Q: The target is a metal-dependent transcriptional regulator from Eubacteriales.

Target sequence: MLQKGADFIFKTQKAYDLERTNTITFAMEDYIEMIYRTNKENIKITELAKLLNIKSSSVSKMIEKLKDLNLVEKEKYGEINLTYDGKNLGNYLLKRHNILCKFFNKINNKNNLYLVEQIEHFFDKETIESIEKFLKRMEEKND

Starting minibinder: RLRRLLRRLEEIQDDLEELVRDPDADVREAAFSVFEALYRIARWILARGDDGDDEELREAERRFDGLWRRFERRRRR

Predicted complex (target, then binder):
Amino acid sequence: MLQKGADFIFKTQKAYDLERTNTITFAMEDYIEMIYRTNKENIKITELAKLLNIKSSSVSKMIEKLKDLNLVEKEKYGEINLTYDGKNLGNYLLKRHNILCKFFNKINNKNNLYLVEQIEHFFDKETIESIEKFLKRMEEKND
Amino acid sequence: RLRRLLRRLEEIQDDLEELVRDPDADVREAAFSVFEALYRIARWILARGDDGDDEELREAERRFDGLWRRFERRRRR
């Protein structure tokens, strides 16, 4: 009995630790998701800075980090494109965002955009898949 | 700030209480999975939050831990 409670807490700590050792930070996820949402090729650093409401110098620094991770590439005039890996990540991040917005709206009938933007980074794929199954079942029943 | 986020997490967990009793196993599994994720986030916030309002944070911690124990018992029967 006590061991099962302790094991569960340990599992929660382990999931947290895995996120801490991931080379892709929460900020990087926000950048990749934003670039993906634009559905634009050759986006300018200044344009991305406006979308994210931050300084271009901060964007430039982050782009170099994302390039080192092979998630973005720079073009001839300094414009930015997602790599294949960057597009795959962006697609997943947008899916995660939408699934969470749907889920929380289903359970409280409120707009939860701000909440989702703050917490979405903490949800692993397994949890998102479980939520997706729930949403599919709800649509098949009555909605 | 962090206190507003903690309140929002708690509100969501309260709304999940009905779903953990749903006759559909997939619905229950999703509810428990989300509940666990929200509890993990709350613990993360509490561990890294400031200590400016120690009494309020300790009360929030007790509420999250208490709610977690209640849900955990329901998951086991």
């Amino acid at each position: 009995m006590l061991q099962k409670g302790a094991d569960f807490i340990f599992k929660t700590q382990k999931a947290y630790d895995l996120e801490r050792t991931n080379t892709i930070t929460f900020a990087m996820e926000d950048y990749i998701e934003m670039i993906y949402r634009t559905n634009k090729e050759n986006i300018k650093i200044t344009e991305l800075a406006k979308l994210l409401n931050i300084k271009s110098s901060s964007v430039s620094k982050m782009i170099e980090k994302l390039k080192d991770l092979n998630l973005v590439e720079k073009e001839k005039y300094g414009e930015i494109n997602l790599t294949y890996d960057g597009k795959n990540l962006g697609n997943y991040l947008l899916k995660r965002h939408n699934i969470l917005c749907k889920f929380f709206n289903k359970i409280n009938n409120k707009n939860n955009l701000y909440l989702v933007e703050q917490i979405e980074h903490f949800f692993d794929k397994e949890t998102i898949e479980s939520i997706e199954k729930f949403l599919k079942r709800m649509e098949e029943k009555n909605d | 700030r962090l206190r507003r986020l903690l309140r929002r997490l708690e509100e969501i967990q309260d709304d999940l209480e009905e779903l953990v009793r749903d006759p559909d196993a997939d619905v229950r599994e999703a509810a428990f999975s989300v509940f666990e994720a929200l509890y993990r986030i709350a613990r993360w916030i509490l561990a890294r939050g400031d200590d400016g309002d120690d009494e309020e944070l300790r009360e929030a911690e007790r509420r999250f831990d208490g709610l977690w124990r209640r849900f955990e018992r329901r998951r086991r029967r």

A: Every structure and binding effect here is a computed prediction, not a measurement.

Q: What does D15E/D24F/R48Q do to the binder? D24, in a loop, forms salt bridges with target R137 and K141. D15 grazes target I107 and N108, and R48 has no steady partner.

A: Predicted affinity decreases sharply, and no reliable bound arrangement emerges. Phenylalanine cannot pair with those positive charges, a plausible cause, though the other mutations may contribute. The starting design remains the incumbent, the best so far.

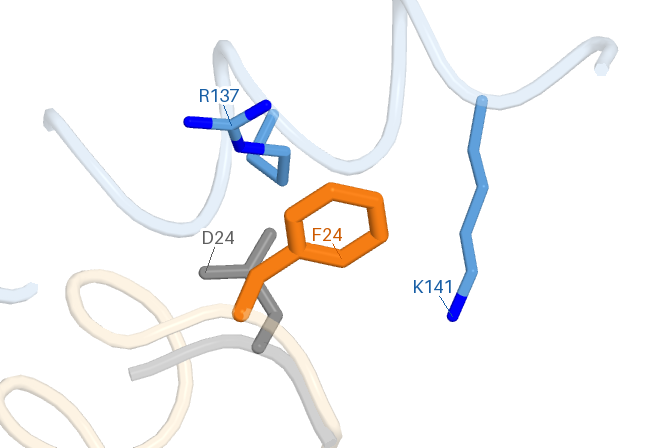
D24F beside target R137 and K141, with the old side chain gray, the new one orange and target residues blue. In every panel, a dashed line is a polar contact in that particular model; the description keeps to bonds found in a majority of the models.

Q: What about R8E, in helix 1? The arginine hydrogen-bonds to target N112 and rests against L115.

A: This is predicted to improve binding greatly, and the mutant becomes the incumbent. The binder shifts, and E8 only brushes target L115. These sparser contacts do not explain the gain.

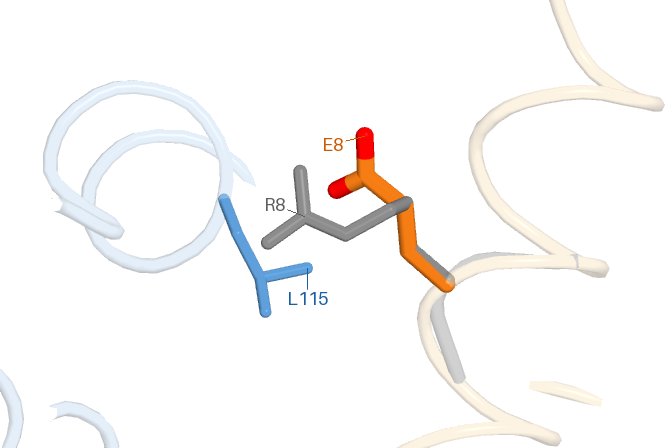
R8E near target L115, with the old binder laid onto the new pose.

Q: And I12L/V34M/R48D? I12 touches target F104. In helix 2, V34 meets target F103, F104 and I131, and R48 lies against target K11.

A: Predicted affinity decreases, so the incumbent stays. L12 adds target I107 and L115, M34 adds target F123, and D48 skims target T12. The bulkier methionine may crowd its site, but no mutation is isolated.

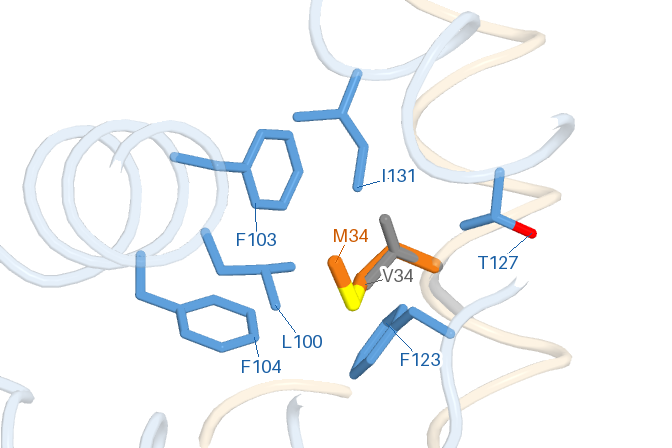
V34M among target L100, F103, F104, F123, T127 and I131.

Q: How does L2R/E11D/E29H fare? L2 makes no lasting contact, while E11 and E29 lightly touch target K110 and S130, respectively.

A: Predicted binding is about the same, and the mutant is not kept. H29 hydrogen-bonds to target S130, while R2 and D11 have no steady partners. A bond at the rim may merely replace one with water.

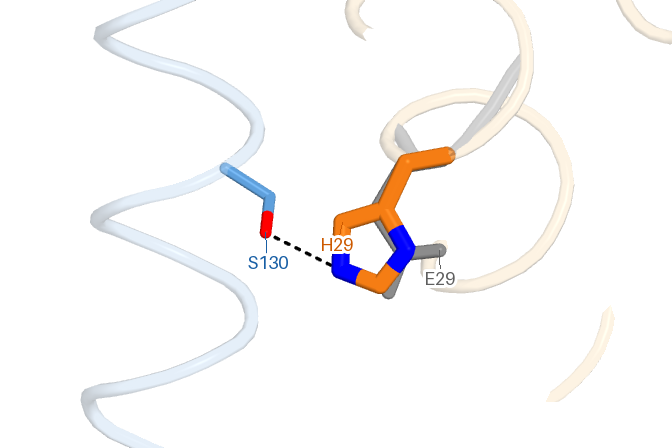
E29H beside target S130, with the old binder laid onto the new pose.

Q: What happens with D15E/V27T/L38A? D15 leans on target I107, V27 on target F134, and L38 just reaches target F104, I119 and F123.

A: The combination is predicted to impair binding severely and is dropped. No dependable pose remains to inspect. Threonine adds polarity beside an aromatic ring, and alanine removes hydrophobic surface. D15E appears in both mutants that lose their pose, which is suspicious but inconclusive.

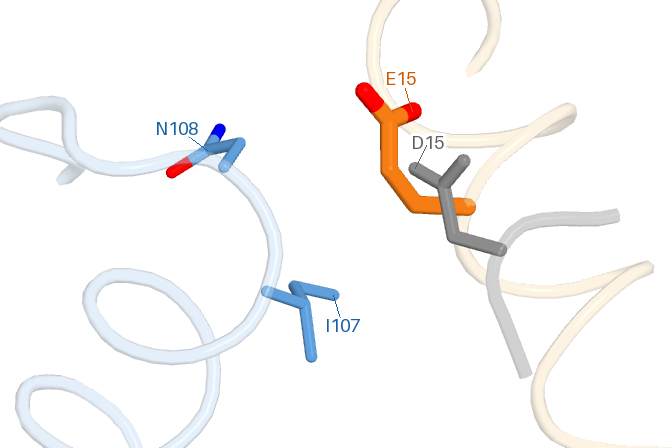
D15E beside target I107 and N108.

Q: What about V34A alone, where valine sits against target F103, F104 and I131?

A: There is a large decrease in predicted affinity, so valine stays. A34 reaches only target F103. Binder L38 settles against target F104 and F123, but in this background that apparently cannot make up for the lost methyl groups.

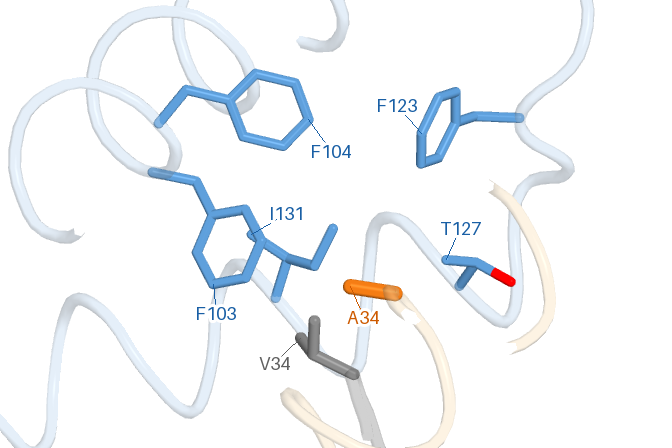
V34A among target F103, F104, F123, T127 and I131.

Q: And L5M/D26N/W44Y? L5 grazes target L115, Q118 and I119. D26 touches target K133 and forms a salt bridge with R137, and W44 rests on target T12 and F122.

A: Predicted affinity decreases steeply, leaving the incumbent in place. M5 meets target Q118, Y44 retains only target F122, and N26 touches target R137 without a salt bridge. Losing that charge pair is a likely cost, though the other changes may matter too.

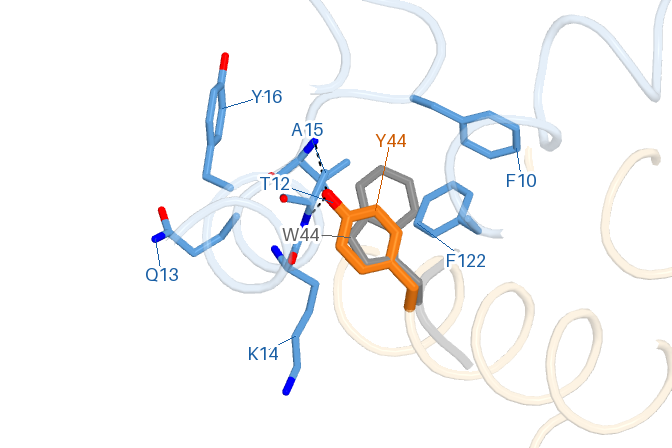
W44Y near target T12, Y16 and F122.

Q: What does I12S do? The isoleucine lies against target F104.

A: It is predicted to impair binding, and the incumbent holds. S12 only skims target F104, I107 and L115, and binder L9 loses target I119. A small polar side chain probably leaves this hydrophobic patch underfilled.

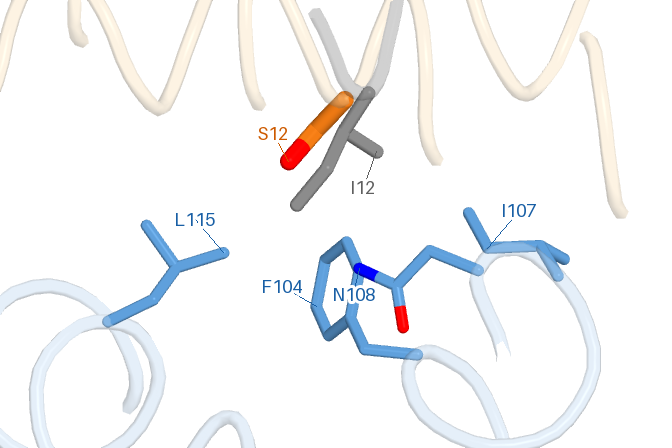
I12S among target F104, I107, N108 and L115.

Q: How about I12S/D15N/I41A? I12 contacts target F104, D15 target I107, and I41, in helix 2, target I119, F122 and F123.

A: Predicted affinity increases, and all three mutations carry forward. In a shifted pose, S12 rests on target F104, S12 and N15 both hydrogen-bond to target N108, and N15 also bonds to the backbone of target I107. A41 keeps target I119 and F122, while binder L5 gains target Y114 and L115. Since I12S alone is unfavorable, the gain needs at least one companion mutation, perhaps to seat the helix where these bonds can form.

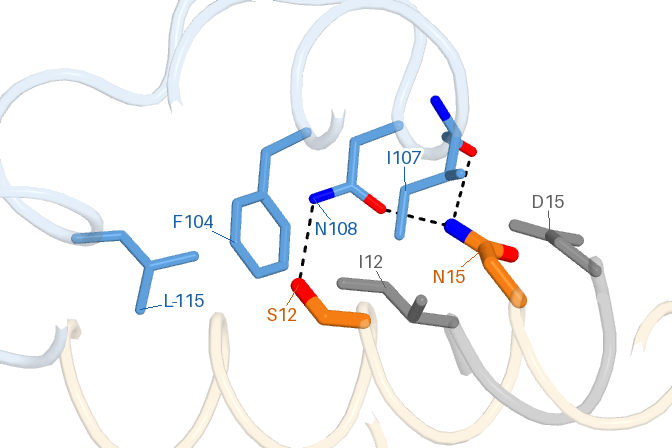
I12S and D15N beside target F104, I107, N108 and L115.

Q: What follows from S12F/A41S/R75L? S12 engages target F104 and N108, A41 target I119 and F122, and R75, in helix 3, has no steady contact.

A: This mutant is predicted to impair binding strongly and is set aside. F12 spreads over target F104, I107, N108 and L115, but binder N15 loses its hydrogen bonds and binder L16 loses target I107. The partners at positions 41 and 75 are unchanged. The ring may wedge the polar network apart.

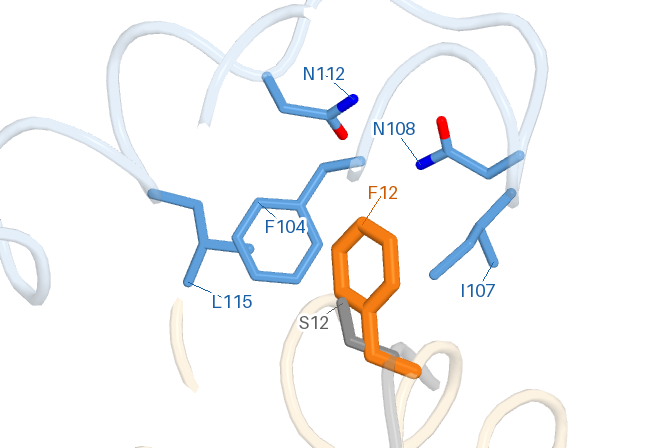
S12F among target F104, I107, N108, N112 and L115.

Q: And E29H by itself? The glutamate only brushes target S130.

A: Predicted affinity hardly changes, so E29 stays. The pose moves and histidine again hydrogen-bonds to target S130, suggesting that this bond offers little net benefit.

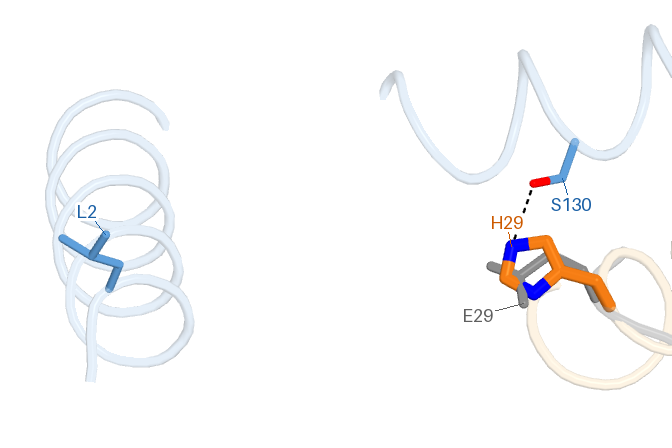
E29H with target L2 and S130.

Q: What about V27I/V34A/F71V? V27 touches target F134, V34 target F103, F104, F123 and I131, and F71, in helix 3, nothing on the target consistently.

A: Together they are predicted to improve binding, giving a new incumbent. I27 keeps target F134, A34 retains only target F103, and V71 stays off the interface. Binder A30 gains target I131, and binder L38 gains target I119. V34A alone is very costly in the earlier background, so its effect seems to depend on its companions or the intervening mutations. Here it may let helix 2 settle closer.

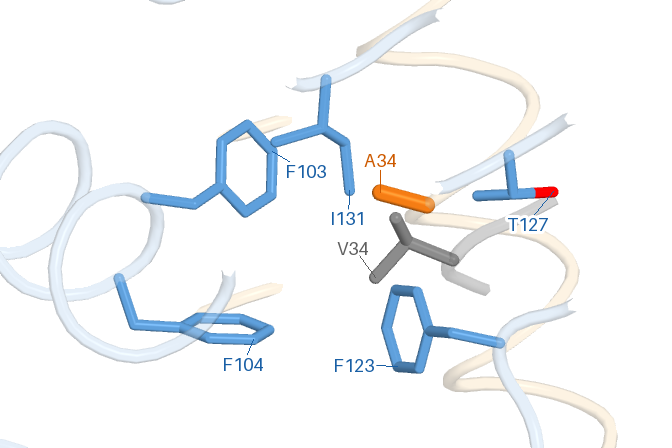
V34A among target F103, F104, F123, T127 and I131.

Q: How does A30M/A34W/A37Q fare? Along helix 2, A30 meets target S130, I131 and F134, A34 target F103, and A37 target F123.

A: Predicted affinity decreases greatly, and the alanines stay. W34 and Q37 hydrogen-bond to target S130 and T127, respectively, but M30 keeps only target S130. The binder shifts and its D26 loses the salt bridge to target R137. The combined bulk probably pushes a closely fitted helix out of place.

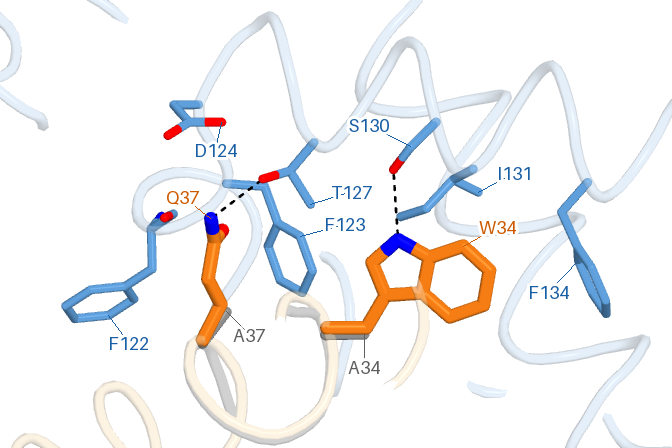
A34W and A37Q near target F123, T127, S130, I131 and F134, with the old binder laid onto the new pose.

Q: And L2K/L9F/A30Q? L2 has no regular partner, L9 touches target L115, and A30 sits against target S130, I131 and F134.

A: The mutations are predicted to impair binding badly and are discarded. K2 stays free and F9 adds target I119. Q30 hydrogen-bonds to target R137 but loses I131, and in the altered pose binder S33 and L38 lose target T127 and F123. Crowding at position 30 is plausible, although F9 may share the blame.

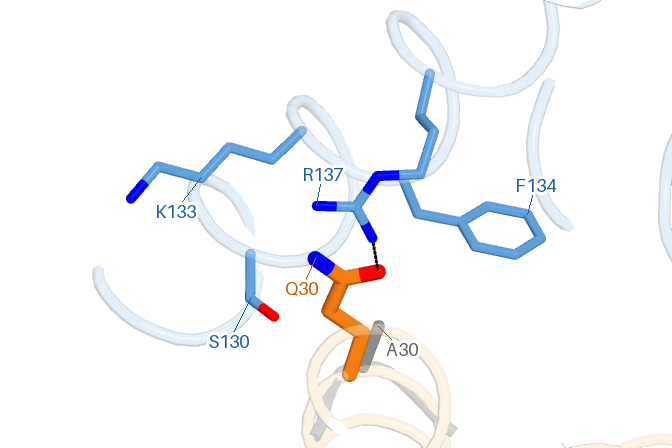
A30Q near target S130, K133, F134 and R137, with the old binder laid onto the new pose.

Q: What does L9I do, where leucine rests on target L115?

A: It leaves predicted binding essentially unchanged, and L9 is retained. I9 touches target I119 instead, and binder E8 loses target L115. This looks like an even trade between neighboring hydrophobic contacts.

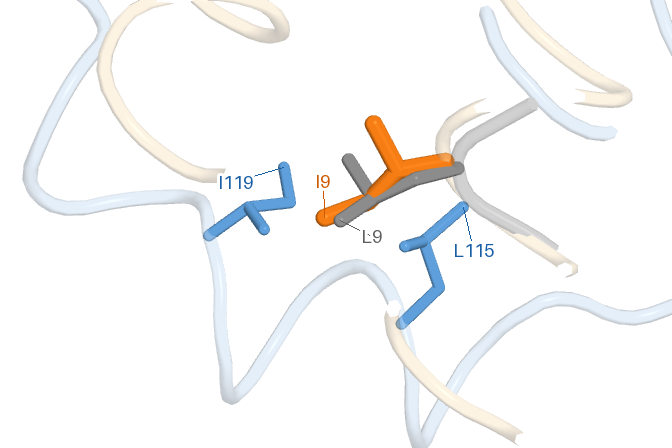
L9I beside target L115 and I119.

Q: What about E8R/A30F/R40M? E8 touches target L115, A30 target S130, I131 and F134, and R40 hydrogen-bonds to the backbone of target F122.

A: A large decrease in predicted affinity leaves the incumbent standing. The pose shifts, with R8 still on target L115, but F30 loses target I131 and M40 only grazes target F122. Reversing R8E, enlarging position 30 and removing a hydrogen-bond donor could each contribute.

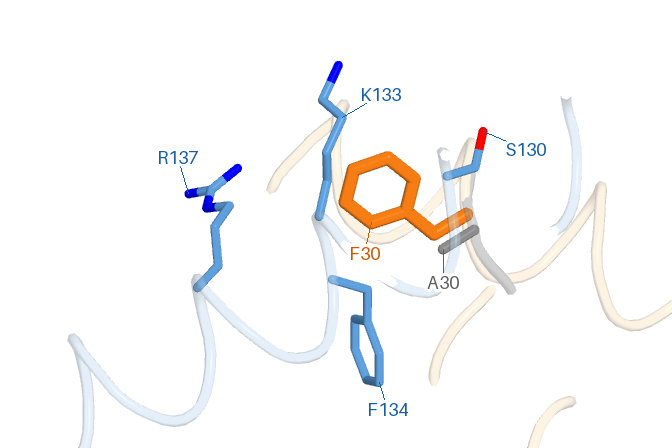
A30F near target S130, K133, F134 and R137, with the old binder laid onto the new pose.

Q: And S33A/W44Y/I45T? In helix 2, S33 touches target T127, W44 target F26 and F122, and I45 has no stable contact.

A: Predicted affinity stays about level, and the mutant is not adopted. A33 and Y44 keep the same partners, and T45 gains none. Tyrosine seems an adequate aromatic substitute in this background.

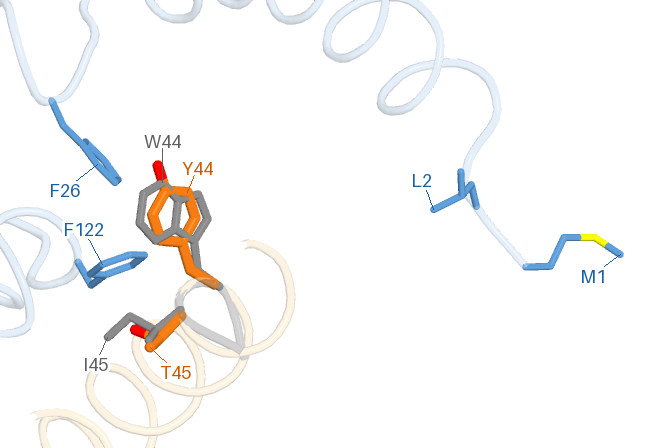
W44Y and I45T near target M1, L2, F26 and F122.

Q: Which design is best overall?

A: The incumbent carrying R8E/I12S/D15N/V27I/V34A/I41A/F71V. It is predicted to bind far better than the start, with a confidently modelled interface.

Its sequence: RLRRLLRELEESQDNLEELVRDPDADIREAAFSAFEALYRAARWILARGDDGDDEELREAERRFDGLWRRVERRRRR

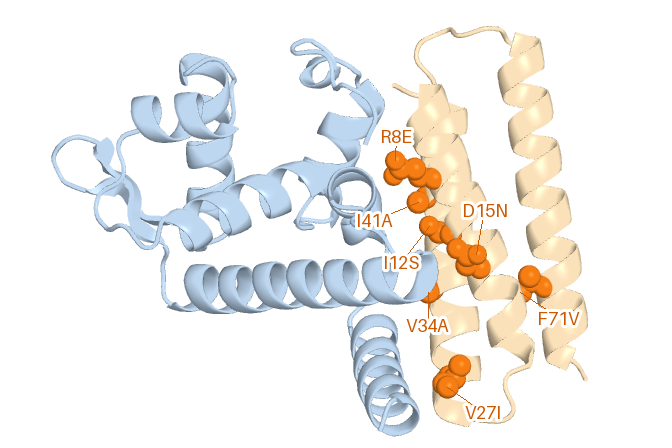
The final complex, with the target pale blue, the binder pale orange and side chains that differ from the start as orange spheres.

Q: What does this target want from a binder?

A: The predictions favor two helices fitted closely against the target's hydrophobic F103, F104, I107, L115, I119, F122, F123, I131 and F134. The binder covers these with aliphatic side chains at 5, 9, 16, 19, 27 and 38, an aromatic at 44, and alanines at 30, 34, 37 and 41. Alanine at 34 or 41 is supported only in combination with other changes.

The favored polar contacts are binder S12 and N15 together at target N108, binder D24 and D26 at target R137, and binder R40 at the backbone of target F122. Glutamate is preferred to arginine at binder position 8, for no clear structural reason.

The predictions argue against bulk at binder positions 12, 30, 34 and 37 and against removing the acids at 24 and 26, though that evidence comes from combined mutations. Extra contacts appear worthwhile only when the rest of the interface stays seated.